# A nanobody at the end of a pyruvate synthase helix

At the center of this site sat a threonine, just where a helix gives way to a loop. It offered a binder both a small side chain to lean on and partners for hydrogen bonding. The target was pyruvate synthase from an unclassified Caldivirga, and the binder was a nanobody of 123 residues.

Target sequence: MEKLNRVDVTFYGRGGQGAVTAAQVLAEAAIHSGLFASAFPEYGAERRGAPVRAYVRIANQYLGIREPIEKPDISVVFDTRLVEIFNIINITNPNGVIVINSGEDYARQLMSRFKGKVVYVDAYGISMKYLGRAIVNTPMLGALLRVINMVNIEVVKDLIKSTFRGRVGQLNADAIDEAYKAARVIP

Starting nanobody: QVQLQESGGGLVQAGDSLRLSCAASGRTSRIQLMGWFRQAPGKEREFVAASSSKTYYADSVKGRFTISRNNAKNTVYLQMNSLKPEDTAVYYCVAARFVFEDLITKEEGYSYWGQGTQVTVSS

Folding the sequences together gives this model.
Amino acid sequence: MEKLNRVDVTFYGRGGQGAVTAAQVLAEAAIHSGLFASAFPEYGAERRGAPVRAYVRIANQYLGIREPIEKPDISVVFDTRLVEIFNIINITNPNGVIVINSGEDYARQLMSRFKGKVVYVDAYGISMKYLGRAIVNTPMLGALLRVINMVNIEVVKDLIKSTFRGRVGQLNADAIDEAYKAARVIP
Amino acid sequence: QVQLQESGGGLVQAGDSLRLSCAASGRTSRIQLMGWFRQAPGKEREFVAASSSKTYYADSVKGRFTISRNNAKNTVYLQMNSLKPEDTAVYYCVAARFVFEDLITKEEGYSYWGQGTQVTVSS
Repeated sequence: MEKLNRVDVTFYGRGGQGAVTAAQVLAEAAIHSGLFASAFPEYGAERRGAPVRAYVRIANQYLGIREPIEKPDISVVFDTRLVEIFNIINITNPNGVIVINSGEDYARQLMSRFKGKVVYVDAYGISMKYLGRAIVNTPMLGALLRVINMVNIEVVKDLIKSTFRGRVGQLNADAIDEAYKAARVIP
Repeated sequence: QVQLQESGGGLVQAGDSLRLSCAASGRTSRIQLMGWFRQAPGKEREFVAASSSKTYYADSVKGRFTISRNNAKNTVYLQMNSLKPEDTAVYYCVAARFVFEDLITKEEGYSYWGQGTQVTVSS
């Protein structure tokens, strides 16, 4: 009898920052790897600039759940201001992970308040370096892949490349690799 | 592999309306974005409209063109009203698996392209 393995992931961004797209890519990468996954946004969060959540469930069995995630195992945070807005420290599983677009100083402050692990990366810097864009969803996927063993980074890179025409696909794949390598896990 | 088939092009007079259709076939279950680009003779290809959870329009067509979508049929439509001679172009259906909002108006954001359908608007 196969044991249930699952992970609940919530992405936090502002409208237009690509949190929903990142969630969709992650779910599709899991499906491509023979897992069951779903991704959906919090309804009513479509306005540009407004705080938004996107939910992903990944499992080795079909779960049939389409509800908001109340206590994610992993919270992926595109902007440090969202930590207070969504009360992320308190809603994230205390044995879980916060993956955050931040520098070291903020991540260590967060670590002092959160019992689980913190993964941080300068996703803005990586996105500007590789893509010339302020949108951080691609490097944040790279950082997340440091802590999701169920999903293969090569599958994520292939899916990202498949949406673009020309060199943009490879530049996004390179940003994923750089963020994966640059991300730091604390403690 | 996704194939895009346009239909509905033709010759019309200024002020007329025309409706373009584009059907996607193949591995279509995860197409998030469909839309239209156009290329007038001697000009660069330009963005016209796109549809995902939101709709997007080039300024030159706002208020005259309406994009709509039937997800069950994997089909996108472009209703073109109050047509002008400057709307004369080959219209290309485009699609992408994921939406990258800063690339909506850029060719690079779309991996799938149709063969194009001619729209000619005479004065």

Every structure and effect described here came from computer prediction, and none was measured. Residues are numbered sequentially along each chain, without an antibody numbering scheme.

The threonine was the target's T163, and the nanobody's third binding loop, CDR3, gathered around it through R97, F98, F100 and S111. Nearby, a target helix presented T21, Q24, V25 and E28, while target loops supplied R133, I135, F164 and R165.

## CDR3 and the helix bearing E28

Making the binder replacements R to I at position 30 and F to L at position 100 was predicted to weaken binding greatly. R30, in CDR1, had formed a salt bridge with the target's E28, and F100 had rested against the target's T21, T163 and F164. The variant had no reliable placement on the target. A charge and an aromatic ring had gone together, so this trial could not separate their effects.

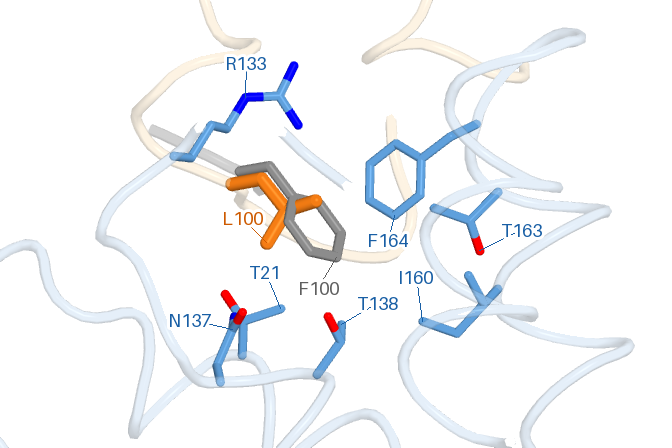
F to L at position 100 near target T21, T163 and F164, with the old side chain gray, the new one orange and target residues blue. Each close-up shows one of several predicted models, with close polar atoms joined by dashes; some don't hold up in repeat predictions, and the text doesn't count them.

With F to Y at position 98 and K to I at position 106 in place, the binder was predicted to outbind the starting design. Y98 kept the ring's contacts with the target's T21, Q24, V25, E28, L159 and T163, and added a hydrogen bond to E28. Position 106 made no lasting contact either way. Elsewhere, binder E101 and E107 lost their salt bridges to target R48 and R165, respectively. The tyrosine hydroxyl was a plausible source of the gain, though it was not tested alone. Both replacements were carried forward.

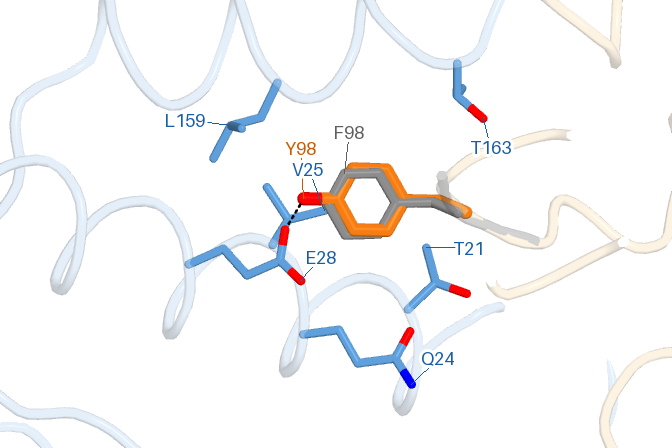
F to Y at position 98, with target T21, Q24, V25, E28, L159 and T163.

The variant with L to K at position 103 and S to L at position 111 showed sharply reduced binding in the prediction, and was dropped. L103 had lain against the target's R133 and F164. S111 had touched target T163 and F164 and hydrogen bonded to the backbones of S162 and T163. No convincing complex emerged. Repulsion between the lysine and R133 may have contributed, as may a poor fit of the branched leucine.

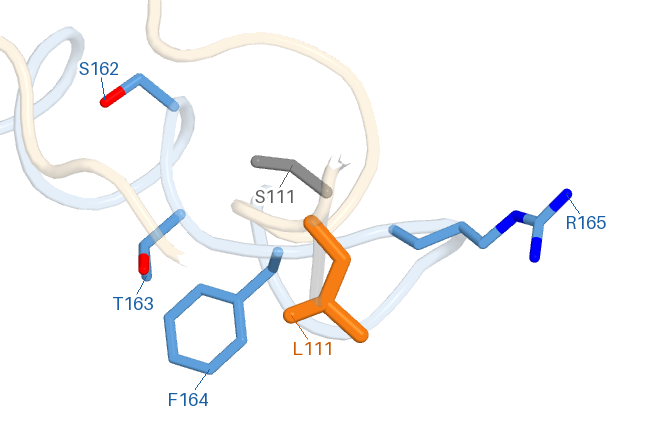
S to L at position 111, overlaid on the earlier design's pose beside target S162, T163, F164 and R165.

## The aromatic rings beside T21 and T163

Next came A to Y at position 96 with F to P at position 100, predicted to bind far more loosely than the best design so far. A96 had only grazed the target's T163. Now the nanobody sat differently, with Y96 against target Y124 and A134, and P100 against R14 and R81, its backbone hydrogen bonding to R14. Added bulk at 96 or proline's constrained backbone could have disrupted the original fit. Neither was kept.

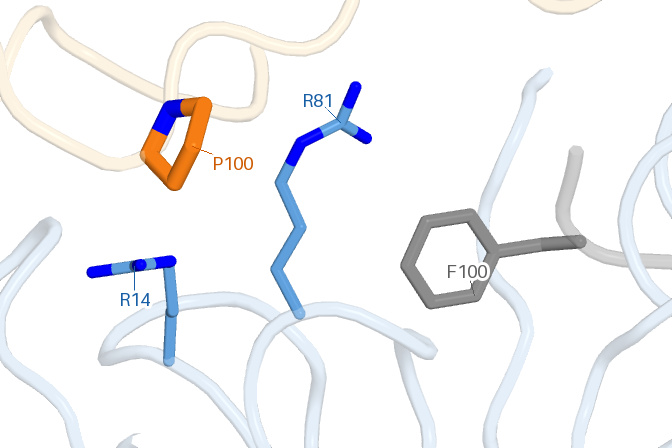
F to P at position 100 near target R14 and R81, with the old binder overlaid on the new pose.

The computed effect on affinity of F to Q at position 100, alone, was strongly detrimental. Glutamine still touched the target's F164, reached I135 and hydrogen bonded to N137, but gave up the ring's contacts with T21 and T163. Binder R97 also lost its backbone hydrogen bond to T163, and Y98 its packing against target E28. New contacts from binder E101 to target G16 and binder L103 to target V168 did not compensate. This spot seemed to need a broad nonpolar surface, and F100 stayed.

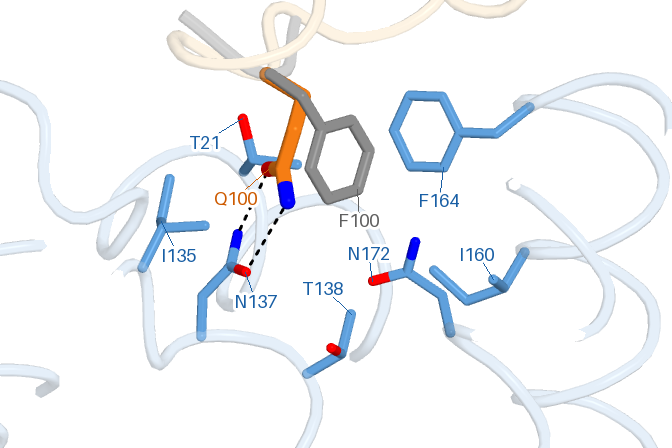
F to Q at position 100, among target T21, I135, N137 and F164.

Introducing Y to N at position 98 was expected to make binding much weaker. Tyrosine had stretched across the target's helix from T21 to E28 and reached L159 and T163. With asparagine, the nanobody found no dependable position. Asparagine can form hydrogen bonds too, but it was probably too short and polar to cover that surface.

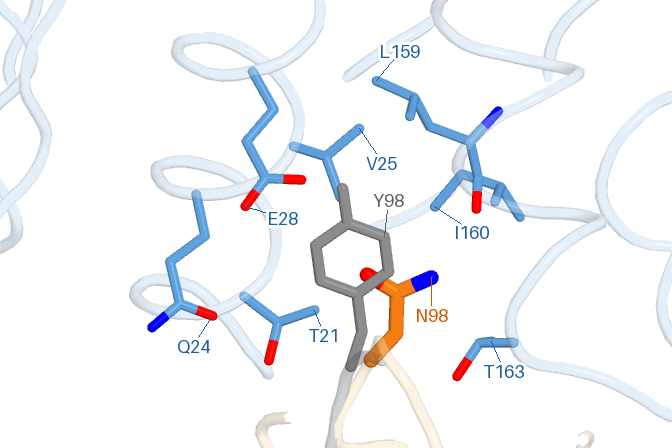
Y to N at position 98, overlaid on the earlier design's pose near target T21, Q24, V25 and E28.

With Y to S at position 98 and E to Y at position 101, the modelled binder fell far short of the best design so far. E101 had only brushed the target's G16, whereas Y98 had been closely packed. The variant's placement was too uncertain to read new contacts from. Losing the ring at 98 would fit the asparagine result, although the tyrosine at 101 might also have hurt.

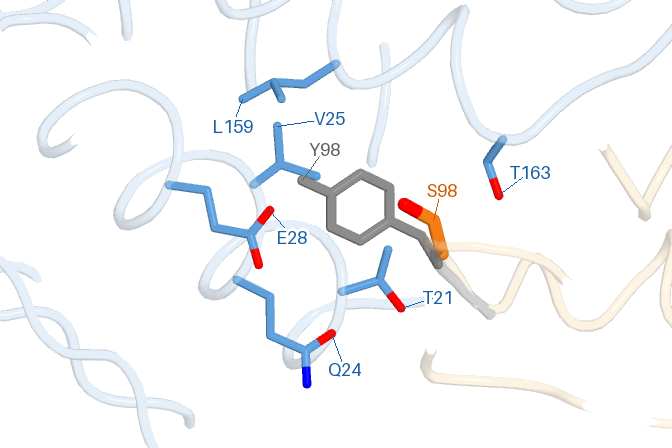
Y to S at position 98, overlaid on the earlier design's pose near target V25, E28, L159 and T163.

## The rim at R165 and E28

The Y to R variant at position 110 showed greatly reduced predicted binding, with no settled way of docking. Y110 had made only glancing contact with the target's T163 and R165, so direct contacts did not explain a loss this large. Arginine may have been repelled by R165, or the tyrosine may have helped hold CDR3 in shape.

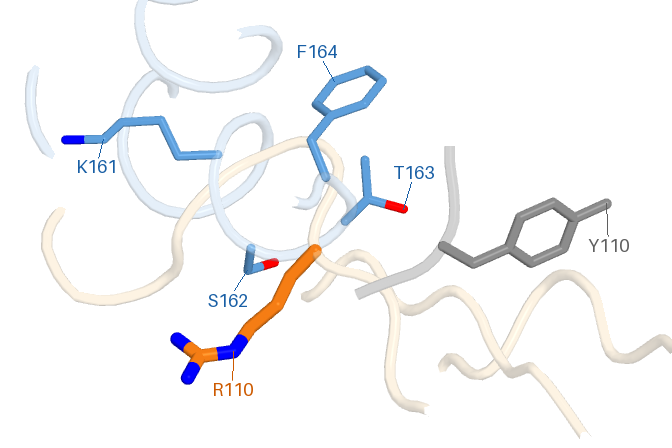
Y to R at position 110, overlaid on the earlier design's pose beside target K161, S162, T163 and F164.

R to I at position 30, now on its own, was predicted to be about indistinguishable from the best design so far. The packing and salt bridge with the target's E28 disappeared, and isoleucine made no consistent contact in their place. That bridge seemed dispensable, perhaps because binder R97 and Y98 also engaged E28. This pointed to position 100 as the likelier problem in the first trial, although that design had lacked Y98. R30 was retained.

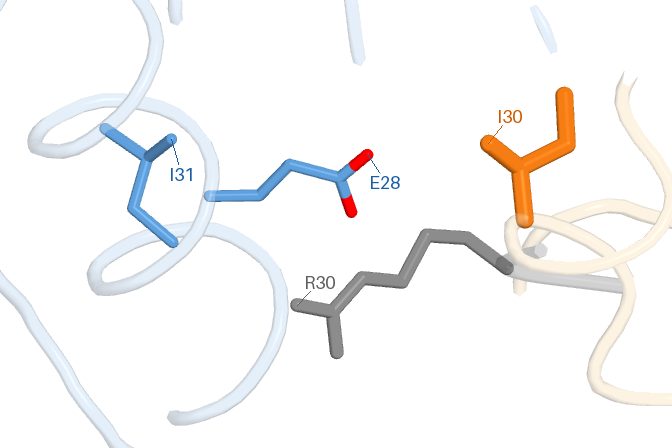
R to I at position 30, with target E28 and I31.

## Around the helix end, S162 to F164

The expected effect on affinity of A to D at position 96 with S to H at position 111 was severely detrimental. Both original side chains were small and lay near the target's T163, and the variant could not be placed with confidence. Burying an aspartate is costly, and a rigid histidine ring might have disturbed the backbone pairing with T163, but either explanation remained a guess.

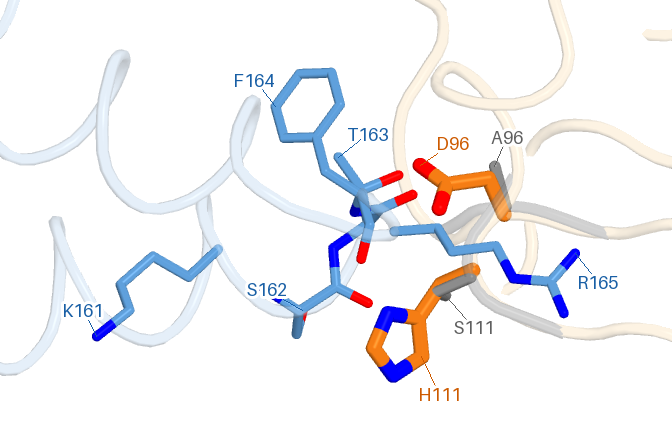
S to H at position 111 and A to D at position 96, overlaid on the earlier design's pose near target S162, T163 and F164.

Combining F to L at position 100 with Y to N at position 110 was predicted to make binding far weaker. No clear binding arrangement remained. The pair removed one ring from the target's T21, T163 and F164, and another from the fringe near R165. Leucine's hydrophobicity may not have made up for its different size and shape, but position 110 had already proved sensitive by itself.

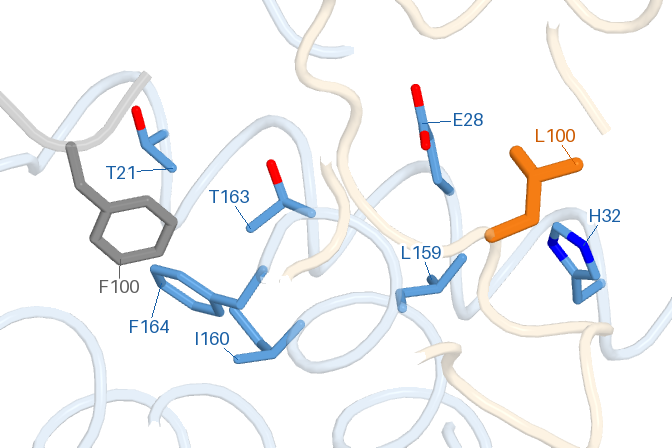
F to L at position 100, overlaid on the earlier design's pose near target T21, I160, T163 and F164.

With F to V at position 100 and S to G at position 111 in place, the binder was computed to underperform the best design so far by a wide margin. Again its position on the target was unresolved. Valine probably could not span the gap between target T21 and F164 as phenylalanine had. Glycine removed the serine hydroxyl beside target S162 and may have loosened the loop. The design from the second trial remained the best.

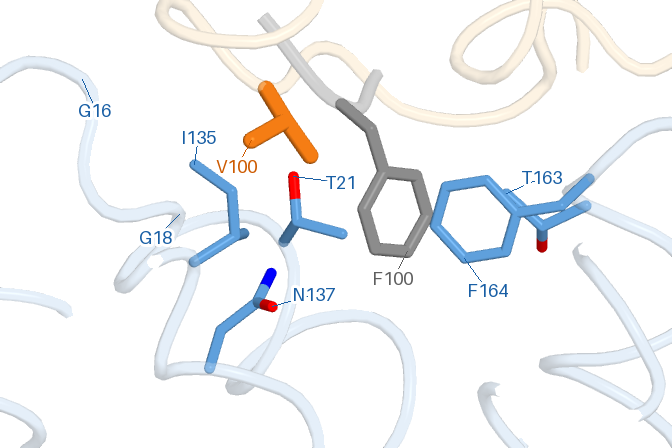
F to V at position 100, with target T21, I135, T163 and F164.

The variant carrying L to Q at position 103 and S to K at position 111 showed improved predicted binding, and became the best design so far. Q103 kept leucine's contacts with the target's R133 and F164. K111 lost the hydrogen bond to target S162 and the contact with F164, but preserved the packing and backbone pairing with T163. Binder F100 gained contact with target I160, while Y98 stopped packing against T163.

These shifts did not clearly explain the gain, and neither replacement could claim it alone. They did show that position 111 could accept a long side chain, so size alone was unlikely to explain the earlier losses involving it.

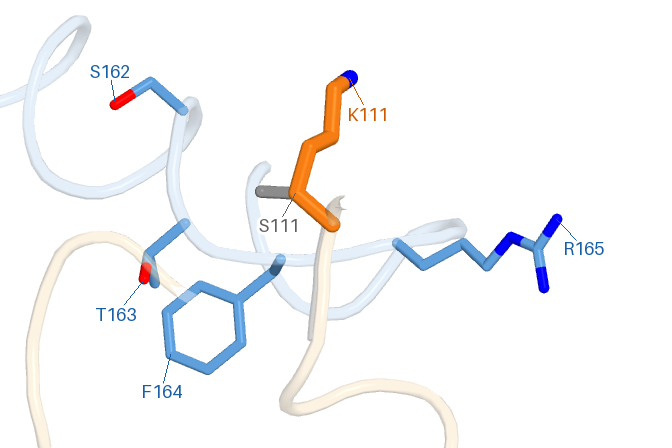
S to K at position 111, beside target S162, T163, F164 and R165.

## From the R133 loop across to E28

Then came Q to Y at position 103, predicted to bind more tightly than the best design so far. Tyrosine held on to the target's R133 and F164 and extended to I135 and V168. Binder Y98 regained its packing against target T163, and F100 reached target T138, although binder D102 lost its salt bridge to R133. The broad ring probably covered this largely nonpolar patch better than glutamine had. This gain belonged to a single replacement, which was carried forward.

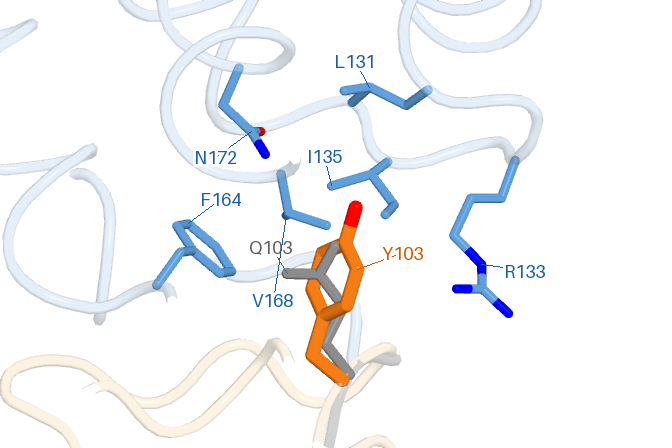
Q to Y at position 103, among target R133, I135, F164 and V168.

For R to K at position 97 with F to G at position 100, the modelled effect on affinity was heavily detrimental. R97 had formed a salt bridge with the target's E28, and had both touched and hydrogen bonded to T163. F100 had by now nestled among target T21, N137, T138, I160, T163 and F164. The variant gave no trustworthy complex and was discarded. Lysine preserved the charge while glycine removed a whole side chain, making position 100 the stronger suspect, though not a proven one.

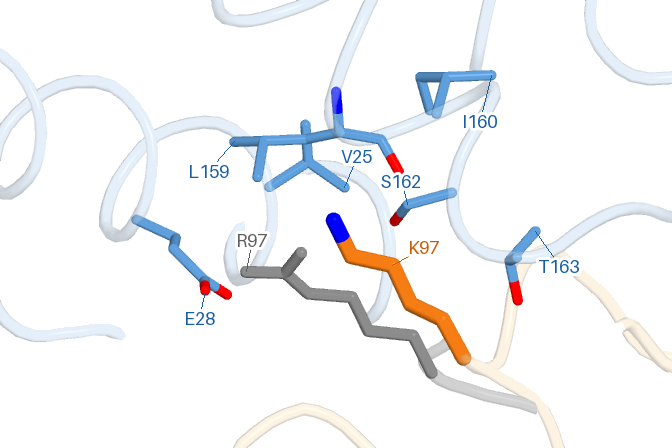
R to K at position 97, overlaid on the earlier design's pose near target E28, L159, S162 and T163.

## The whole interface

The best design overall came from the fourteenth trial and was predicted to bind far better than the start, with a confidently modelled interface. It carried F to Y at position 98, L to Y at position 103, K to I at position 106 and S to K at position 111.

Final nanobody: QVQLQESGGGLVQAGDSLRLSCAASGRTSRIQLMGWFRQAPGKEREFVAASSSKTYYADSVKGRFTISRNNAKNTVYLQMNSLKPEDTAVYYCVAARYVFEDYITIEEGYKYWGQGTQVTVSS

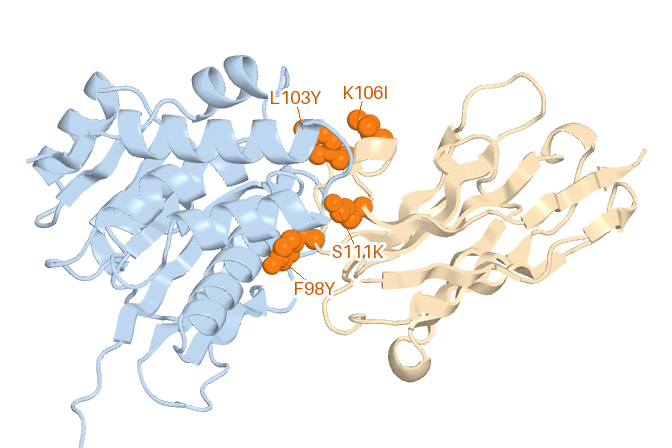
The final complex, with the target pale blue, the binder pale orange and side chains that differ from the start as orange spheres.

The predictions favored a binder with aromatic CDR3 side chains around the target's T163 and F164. Tyrosine at 98 covered the neighboring helix and hydrogen bonded to E28, phenylalanine at 100 filled the space between T21 and F164, and tyrosine at 103 spread from R133 to V168. Binder R97 added a salt bridge to E28, while the backbones of binder E108 and K111 paired with those of target R165 and T163. Lysine at 111 was favored only as part of a pair, and the salt bridge from binder R30 appeared optional.

The predictions argued against small or nonaromatic residues at binder positions 98 and 100, and against replacing Y110, despite its light contact. Changes at 96 and lysine at 103 also fared poorly, though only in combination. Overall, they favored preserving ring packing and backbone pairing over keeping every salt bridge at the rim.